# Mutating an antibody against a FeoA-like domain

An arginine stood out on one strand of this binding site, a long, positively charged side chain among mostly hydrophobic neighbours. The target was a ferrous iron transporter FeoA-like domain-containing protein from Anaerocolumna, and the binder was an antibody Fv. All structures and binding outcomes here were predicted by computation, not measured.

Target sequence: MSLALAGIGETRVIVDFTGKDEIKRHLQDMGFVKGESVKLLSENESGLILLVKGVRVAINKGLASKIMVA

Starting antibody: VH: QVQLVQSGGGVVQPRRSLRLSCAASGFTFSEYAMHWVRQAPGKGLEWVAVITFDGSKKYYADSVKGRFTVSRDNSKNTLYLQMNSLRAEDTSVYYCARYQLYIDIDGYFTLRADTWGQGTLVTVSS VL: QPVLTQPPSASGSPGQRVTISCSGSSSNIGRYGVNWYQQLPGTAPKLLIYSNNQRPSGVPDRFSGSKSGTSASLAISGLQSEDEAVYYCAALEGESSNYTVFGGGTKLTVL

Backbone model:
């Protein structure tokens, strides 16, 4: 399912990215790769707030919709 | 409310040491990398140091490397800057800042400092 | 010397539009998004614009930003006396996501 549809407090695992290959490479360079766990902490005006490898990351909501999770 | 409250500044002689503190409240401190940024009188902002959320990695500007040590105590929600071998050019207002990594719609990264401490003046004077 | 280049000063009259430039390189602005900070006299900096053109809550829409290549621009329309401040651009540098570089700052005077 899309990361943008995950519930607050849920931990999900990245399984795919449905966006452009250029953007996929940027995400992979930062550790957003298949198999990585992400926890949805909250949602605000700037997007989704995630916990990834223990660090808070804000991600644009449109980008999050292209990250597929299980 | 998100807050960073700083302490520990003052006037010191060259080659002496000083320790700055930055107390955090209103957010989960252990989830953020924390930064020090300084500003010499009448000058611009200069990045000084960063410490990762768990304290496992630390990075420094070349101007302070080997003399300054950043540290944190996540049980006390406090960030520290130990400044040794102080020089006149270290005279600055020192800010602690909470940085948030942001990934935009194009996958580009920015670090945005969304919360700043009030600043602490350090004067190195002989 | 600052890694990002800004004009040291800018000025405008109330109601006018002013722009502040920020010039970098392929290793910073060309690779990463640009943030802008406002520093009012005697205060800590405040986040004004992030990710080139995004405004945090509470920042009026008369503040706008853009990026092209290795350069960025902050625009302030409908200039007001309270906009008198120093404005800094900032970006990540190199391959590290933990290292920030700043412009030298632009002192905006409202006439």
């Amino acid at each position: 399912m899309s990361l943008a549809l995950a519930g607050i407090g849920e931990t999900r695992v990245i399984v795919d990215f449905t966006g452009k290959d250029e953007i996929k490479r940027h995400l992979q360079d930062m550790g957003f790769v298949k198999g990585e766990s992400v926890k949805l902490l909250s949602e605000n005006e700037s997007g989704l707030i995630l916990l990834v490898k223990g660090v808070r990351v804000a991600i644009n909501k449109g980008l999050a919709s292209k990250i597929m999770v299980a | 409310q998100v807050q960073l409250v700083q302490s520990g500044g003052g006037v010191v002689q060259p080659r002496r040491s000083l320790r700055l503190s930055c107390a955090a409240s209103g957010f989960t401190f252990s989830e953020y990398a924390m930064h020090w940024v300084r500003q010499a009188p009448g000058k611009g902002l200069e990045w000084v140091a960063v410490i990762t959320f768990d304290g496992s990695k630390k990075y420094y500007a070349d101007s302070v490397k080997g003399r300054f040590t950043v540290s944190r105590d996540n049980s006390k929600n406090t960030l520290y800057l130990q400044m040794n071998s102080l020089r006149a050019e270290d005279t600055s207002v020192y800010y602690c800042a909470r940085y948030q990594l942001y990934i935009d719609i194009d996958g580009y990264f920015t670090l945005r400092a969304d919360t700043w401490g009030q600043g602490t003046l350090v004067t190195v004077s002989s | 010397q600052p890694v990002l280049t800004q004009p040291p000063s800018a000025s405008g009259s109330p109601g006018q539009r002013v722009t502040i430039s920020c010039s970098g390189s392929s290793s910073n602005i060309g690779r990463y998004g640009v943030n802008w900070y406002q520093q009012l006299p005697g205060t800590a900096p405040k986040l004004l614009i992030y990710s080139n053109n995004q405004r945090p809550s509470g920042v009026p829409d008369r503040f706008s930003g853009s990026k092209s290549g290795t350069s960025a621009s902050l625009a302030i329309s409908g200039l007001q006396s309270e906009d008198e401040a120093v404005y800094y651009c900032a970006a990540l540098e190199g391959e590290s996501s933990n290292y920030t570089v700043f412009g030298g700052g632009t002192k905006l005077t409202v006439l």

Numbering runs sequentially along each chain, not by an antibody scheme. That arginine was target R56. Heavy-chain CDR-H3 lay along the same strand, hydrogen-bonding backbone to backbone with target A58 and N60, and reached across to helical H26 and M30.

## Round 1: heavy-chain E to Y at position 31, L to M at position 101

E31, in CDR-H1, touched target L51 and held R56 through a salt bridge and a backbone hydrogen bond. L101, in CDR-H3, rested on target V57 and bonded to A58's backbone. Predicted binding was essentially unchanged, and the start remained the running best. Y31 only grazed R56, while flexible M101 kept leucine's contacts, suggesting that this salt bridge was dispensable.

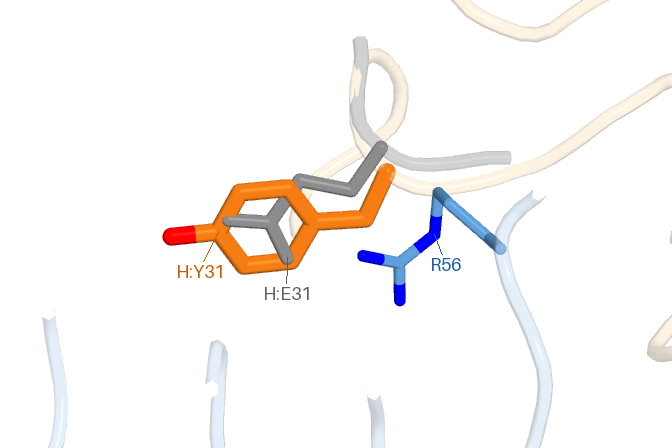
Heavy-chain E to Y at position 31 near target R56, with the old binder laid onto the new pose (old side chain gray, new orange, target residues blue). Here and below, any dashes link polar atoms that lie close in one sampled model; the text counts only contacts that most of the models share.

## Round 2: heavy-chain L to V at position 101, F to L at position 109

L101 lay against target V57, and F109, also in CDR-H3, against M30. The pair weakened predicted binding. Both smaller residues kept those partners, but heavy-chain D106 lost its backbone hydrogen bond to target H26, perhaps because the loop sat less snugly.

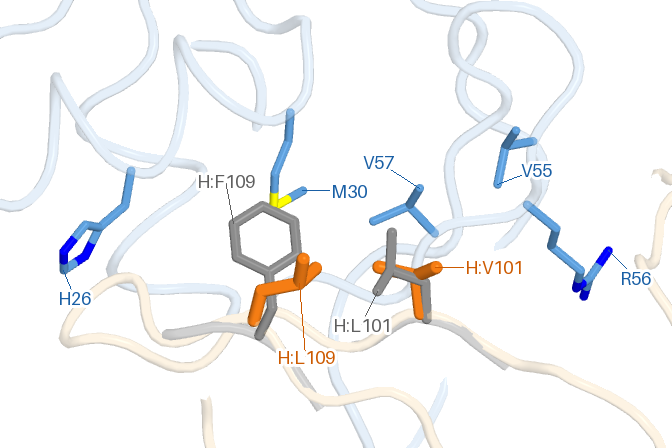
Heavy-chain L to V at position 101 and F to L at position 109, with target H26, M30 and V55 to V57.

## Round 3: heavy-chain L to Y at position 101, I to H at position 105

L101 contacted target V57, while I105, further along CDR-H3, touched N60. Predicted binding came out weaker. Y101 additionally reached V55 and H105 still met N60, so the contacts left the decline unexplained.

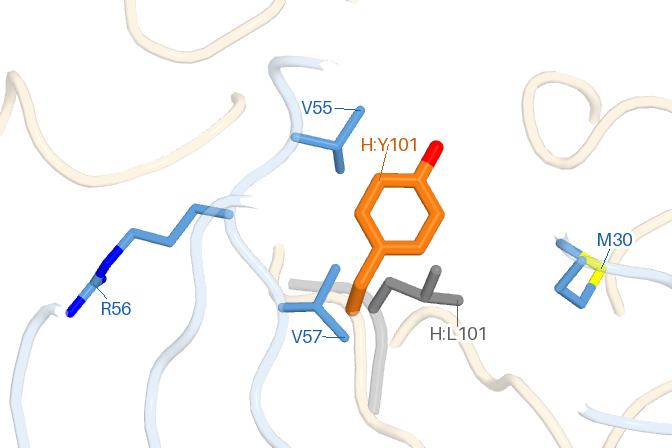
Heavy-chain L to Y at position 101, with target M30 and V55 to V57.

## Round 4: heavy-chain Q to E at position 100, light-chain S to F at position 97

Q100, in CDR-H3, touched target R56 and A58 and hydrogen-bonded to R56's backbone. S97, in CDR-L3, touched M30. Predicted binding was stronger, and both mutations entered the running best.

E100 hydrogen-bonded to target N44 and S46. F97 stayed on M30, now joined by light-chain R31 and Y32, although heavy-chain I103 lost target L27. Carboxylates accept hydrogen bonds well and aromatic rings suit methionine, so either mutation could have helped.

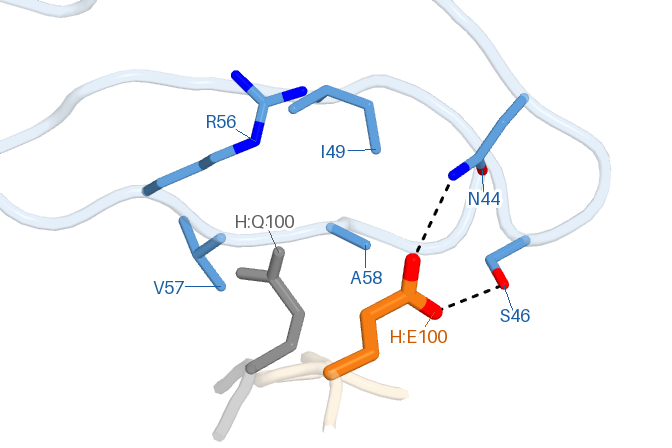
Heavy-chain Q to E at position 100, with target N44, S46, I49 and R56 to A58.

## Round 5: heavy-chain E to L at position 31, light-chain Y to H at position 32

E31 formed a salt bridge with target R56, and Y32, in CDR-L1, leaned on M30. Together these mutations strengthened predicted binding and were carried forward.

L31 kept only a backbone hydrogen bond to R56, and H32 stayed on M30. Heavy-chain E100 lost target N44 and now paired with R56. Heavy-chain F109 gained target L27 and light-chain F97 gained K53, so broader packing may have contributed.

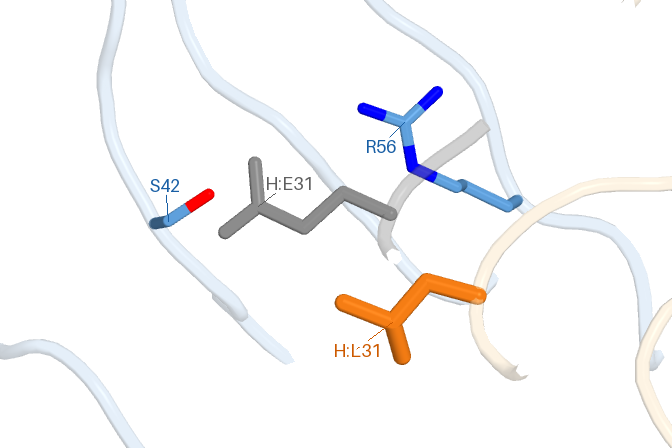
Heavy-chain E to L at position 31, with target S42 and R56.

## Round 6: heavy-chain L to P at position 101, I to V at position 105

L101 bonded to target A58's backbone, while I105 now covered N60, G62 and L63. Predicted binding was far weaker, and the complex could not be modelled with confidence. Proline lacks an amide hydrogen and restricts the backbone, so it plausibly disrupted the strand pairing, though valine's effect was not isolated.

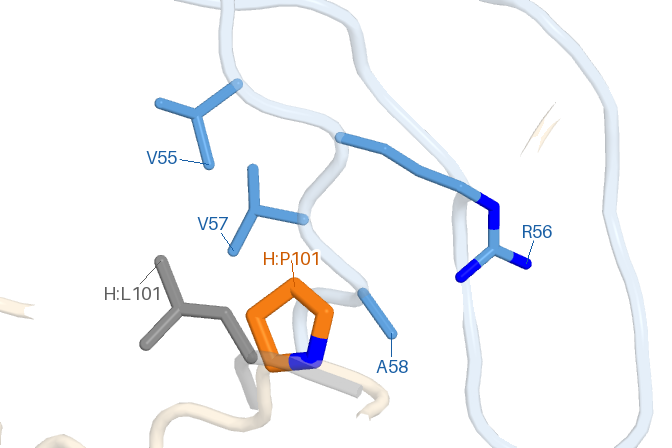
Heavy-chain L to P at position 101, laid onto the earlier design's pose, with target V55 to A58.

## Round 7: heavy-chain E to Y at position 100, R to N at position 112

E100 paired with target R56 and touched A58, while R112, late in CDR-H3, hydrogen-bonded to S46. The variant showed much weaker predicted binding. Y100 retained only A58, the shorter N112 found no stable partner, and heavy-chain I105 lost target L63. Removing two polar anchors at once was the likely cost.

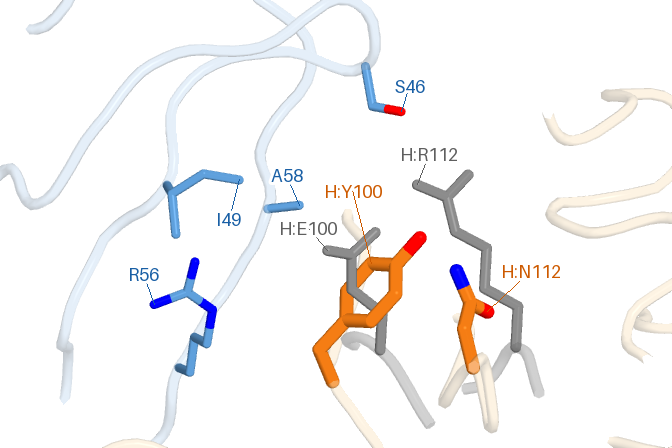
Heavy-chain E to Y at position 100 and R to N at position 112, with target S46, I49, R56 and A58.

## Round 8: heavy-chain L to E at position 31, light-chain N to Y at position 98

L31 made a backbone hydrogen bond to target R56, and N98, in CDR-L3, had no consistent contact. Predicted binding grew stronger, making this the running best. The restored E31 merely brushed R56, as Y98 did V55. Such faint contacts did not explain the gain.

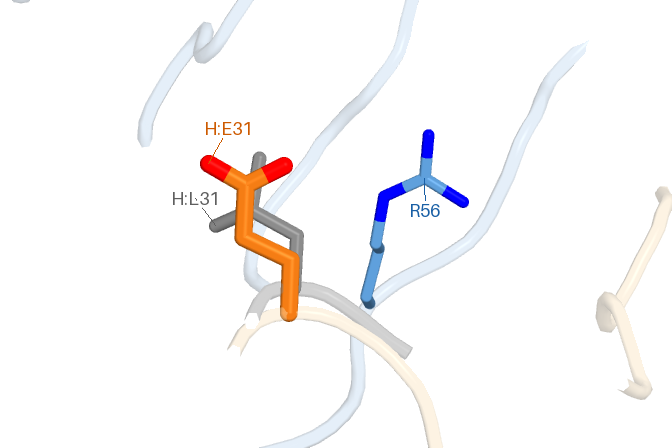
Heavy-chain L to E at position 31, beside target R56.

## Round 9: heavy-chain E to L at position 100, D to E at position 106

E100 held the salt bridge to target R56, and D106's backbone bonded to H26. Weaker predicted binding followed. E106 preserved its bond, but L100 could not pair with arginine, and heavy-chain Y32 lost its hydrogen bond to R56 too. As in round 7, the missing negative charge was a likely cause.

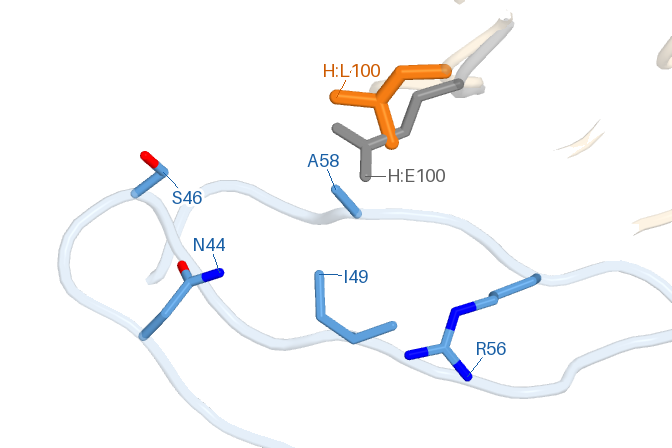
Heavy-chain E to L at position 100, with target N44, S46, I49, R56 and A58.

## Round 10: heavy-chain I to Y at position 103, light-chain S to I at position 96

I103, in CDR-H3, nestled among target F32, V57, I59 and L63, with backbone bonds to A58 and N60. S96, in CDR-L3, grazed M30. Predicted binding became far weaker. Y103 reached L27 but lost F32, V57 and the N60 bond, and I96 made no lasting contact. The large, polar-tipped ring probably fitted this hydrophobic pocket poorly.

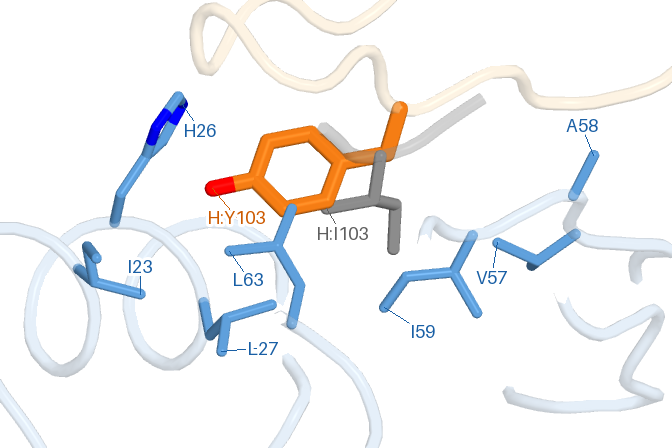
Heavy-chain I to Y at position 103, with target I23, H26, L27, V57 to I59 and L63.

## Round 11: heavy-chain Y to F at position 32, F to P at position 53

Y32, in CDR-H1, lay against target R56 and hydrogen-bonded to it. F53, in CDR-H2, skimmed G54. Predicted binding held about level, so neither mutation was kept. F32 still rested on R56 without the bond, and P53 made no regular contact, suggesting that neither the hydroxyl nor the ring at 53 contributed much.

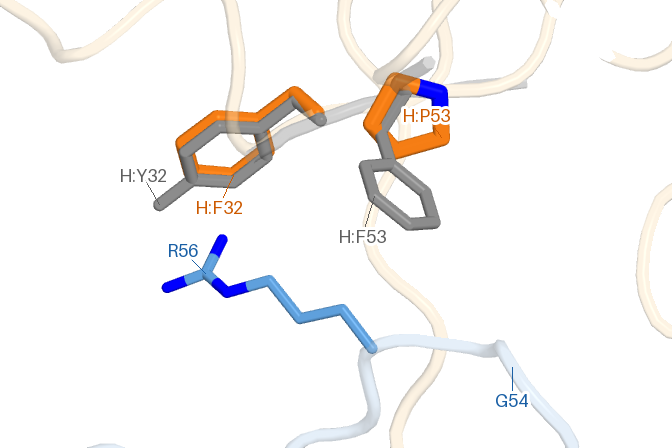
Heavy-chain Y to F at position 32 and F to P at position 53, with target G54 and R56.

## Round 12: heavy-chain I to V at position 103, D to W at position 104

I103 filled the hydrophobic pocket, while D104 lightly touched target N60 and L63. The result was much weaker predicted binding. V103 kept both backbone bonds but lost F32 and V57, and W104 settled against N60. Valine may have underfilled the pocket, although the bulky tryptophan could also have hurt.

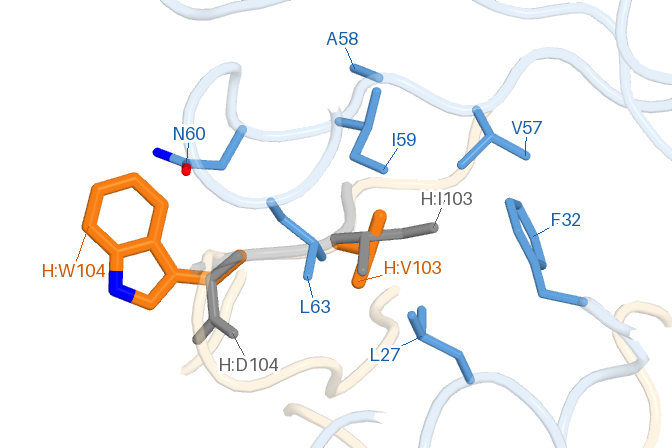
Heavy-chain I to V at position 103 and D to W at position 104, with target L27, F32, V57 to N60 and L63.

## Round 13: heavy-chain I to D at position 105, F to Y at position 109

I105 covered target N60, G62 and L63, and F109 spanned L27, M30 and F32. These mutations left predicted binding far weaker. D105 traded its packing for a hydrogen bond to N60, Y109 retained only M30, and heavy-chain Y102 and R112 both lost target S46. Added polarity probably suited these largely nonpolar surfaces badly.

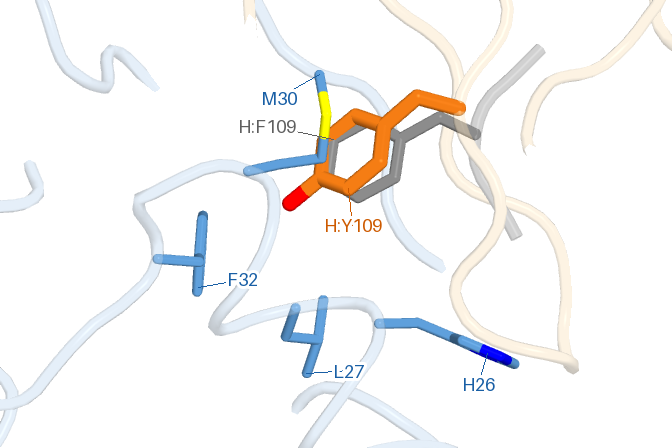
Heavy-chain F to Y at position 109, with target H26, L27, M30 and F32.

## Round 14: heavy-chain F to L at position 53, L to F at position 101

F53 skimmed target G54, and L101 rested on V57. Predicted binding was weaker. Both replacements kept their contacts, but heavy-chain Y102 lost target S46 and D106 lost its bond to H26. Given round 3, a ring at 101 may have displaced the loop.

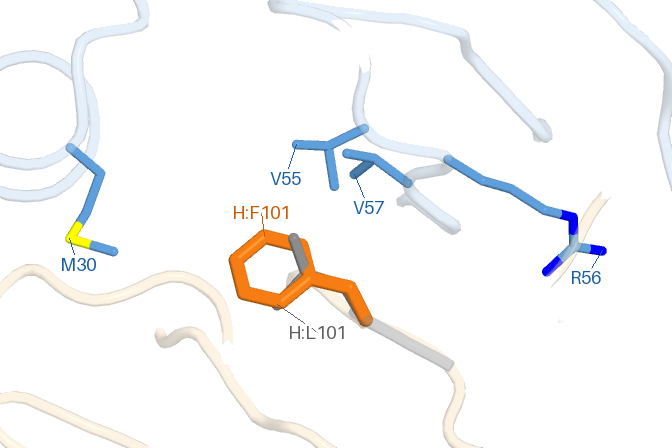
Heavy-chain L to F at position 101, with target M30 and V55 to V57.

## Round 15: heavy-chain F to L at position 109, light-chain E to D at position 95

F109 spanned target L27, M30 and F32, while E95, in CDR-L3, brushed D29 and M30. This pair gave weaker predicted binding. L109 reached only M30, and D95 lost steady contact. Heavy-chain I103 also lost target L63, and light-chain H32 lost M30. As in round 2, leucine was perhaps too small.

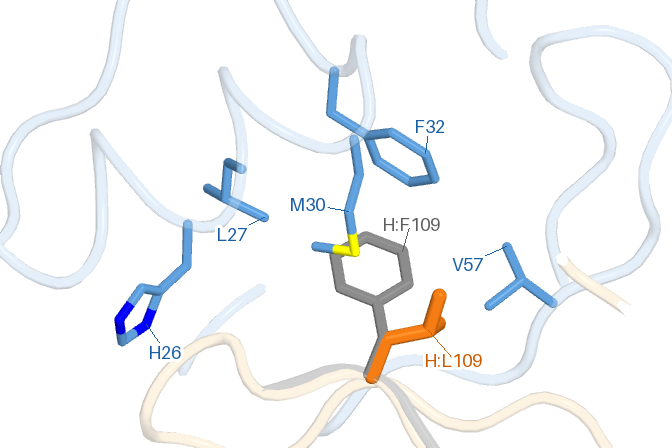
Heavy-chain F to L at position 109, with target H26, L27, M30, F32 and V57.

## The final design

The round 8 design was best overall, with a confidently modelled interface and far stronger predicted binding than the start. It carried heavy-chain E100 and light-chain H32, F97 and Y98, with heavy-chain position 31 back at glutamate.

Final antibody: VH: QVQLVQSGGGVVQPRRSLRLSCAASGFTFSEYAMHWVRQAPGKGLEWVAVITFDGSKKYYADSVKGRFTVSRDNSKNTLYLQMNSLRAEDTSVYYCARYELYIDIDGYFTLRADTWGQGTLVTVSS VL: QPVLTQPPSASGSPGQRVTISCSGSSSNIGRHGVNWYQQLPGTAPKLLIYSNNQRPSGVPDRFSGSKSGTSASLAISGLQSEDEAVYYCAALEGESFYYTVFGGGTKLTVL

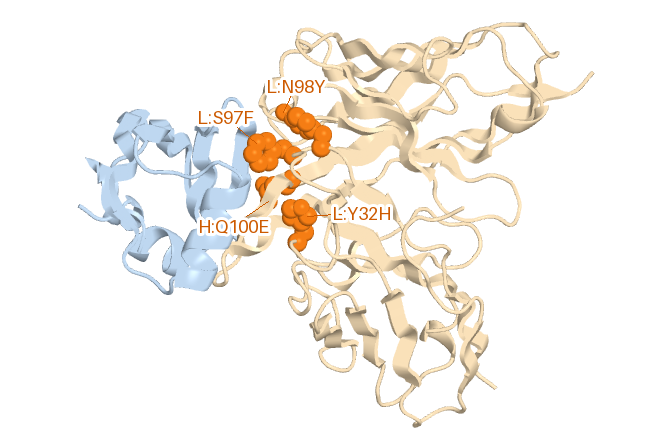
The final complex, with the target pale blue, the binder pale orange and side chains differing from the start as orange spheres.

## What this target wants

The predictions favored a CDR-H3 whose backbone paired with target A58 and N60 through heavy-chain positions 101 and 103. They preferred leucine or methionine at 101, isoleucine in the pocket at 103, and isoleucine at 105 over target L63. Around target M30, they favored heavy-chain F109 alongside light-chain H32 and F97. On the polar side, they favored heavy-chain E100 opposite target R56 and R112 reaching S46. Heavy-chain positions 31 and 53 appeared tolerant.

On the heavy chain, the predictions argued against proline, valine or rings at 101, resizing 103, polar residues at 105, shrinking or hydroxylating F109, and removing the charge at 100. Because every round changed two residues, these preferences remain inferences from paired mutations.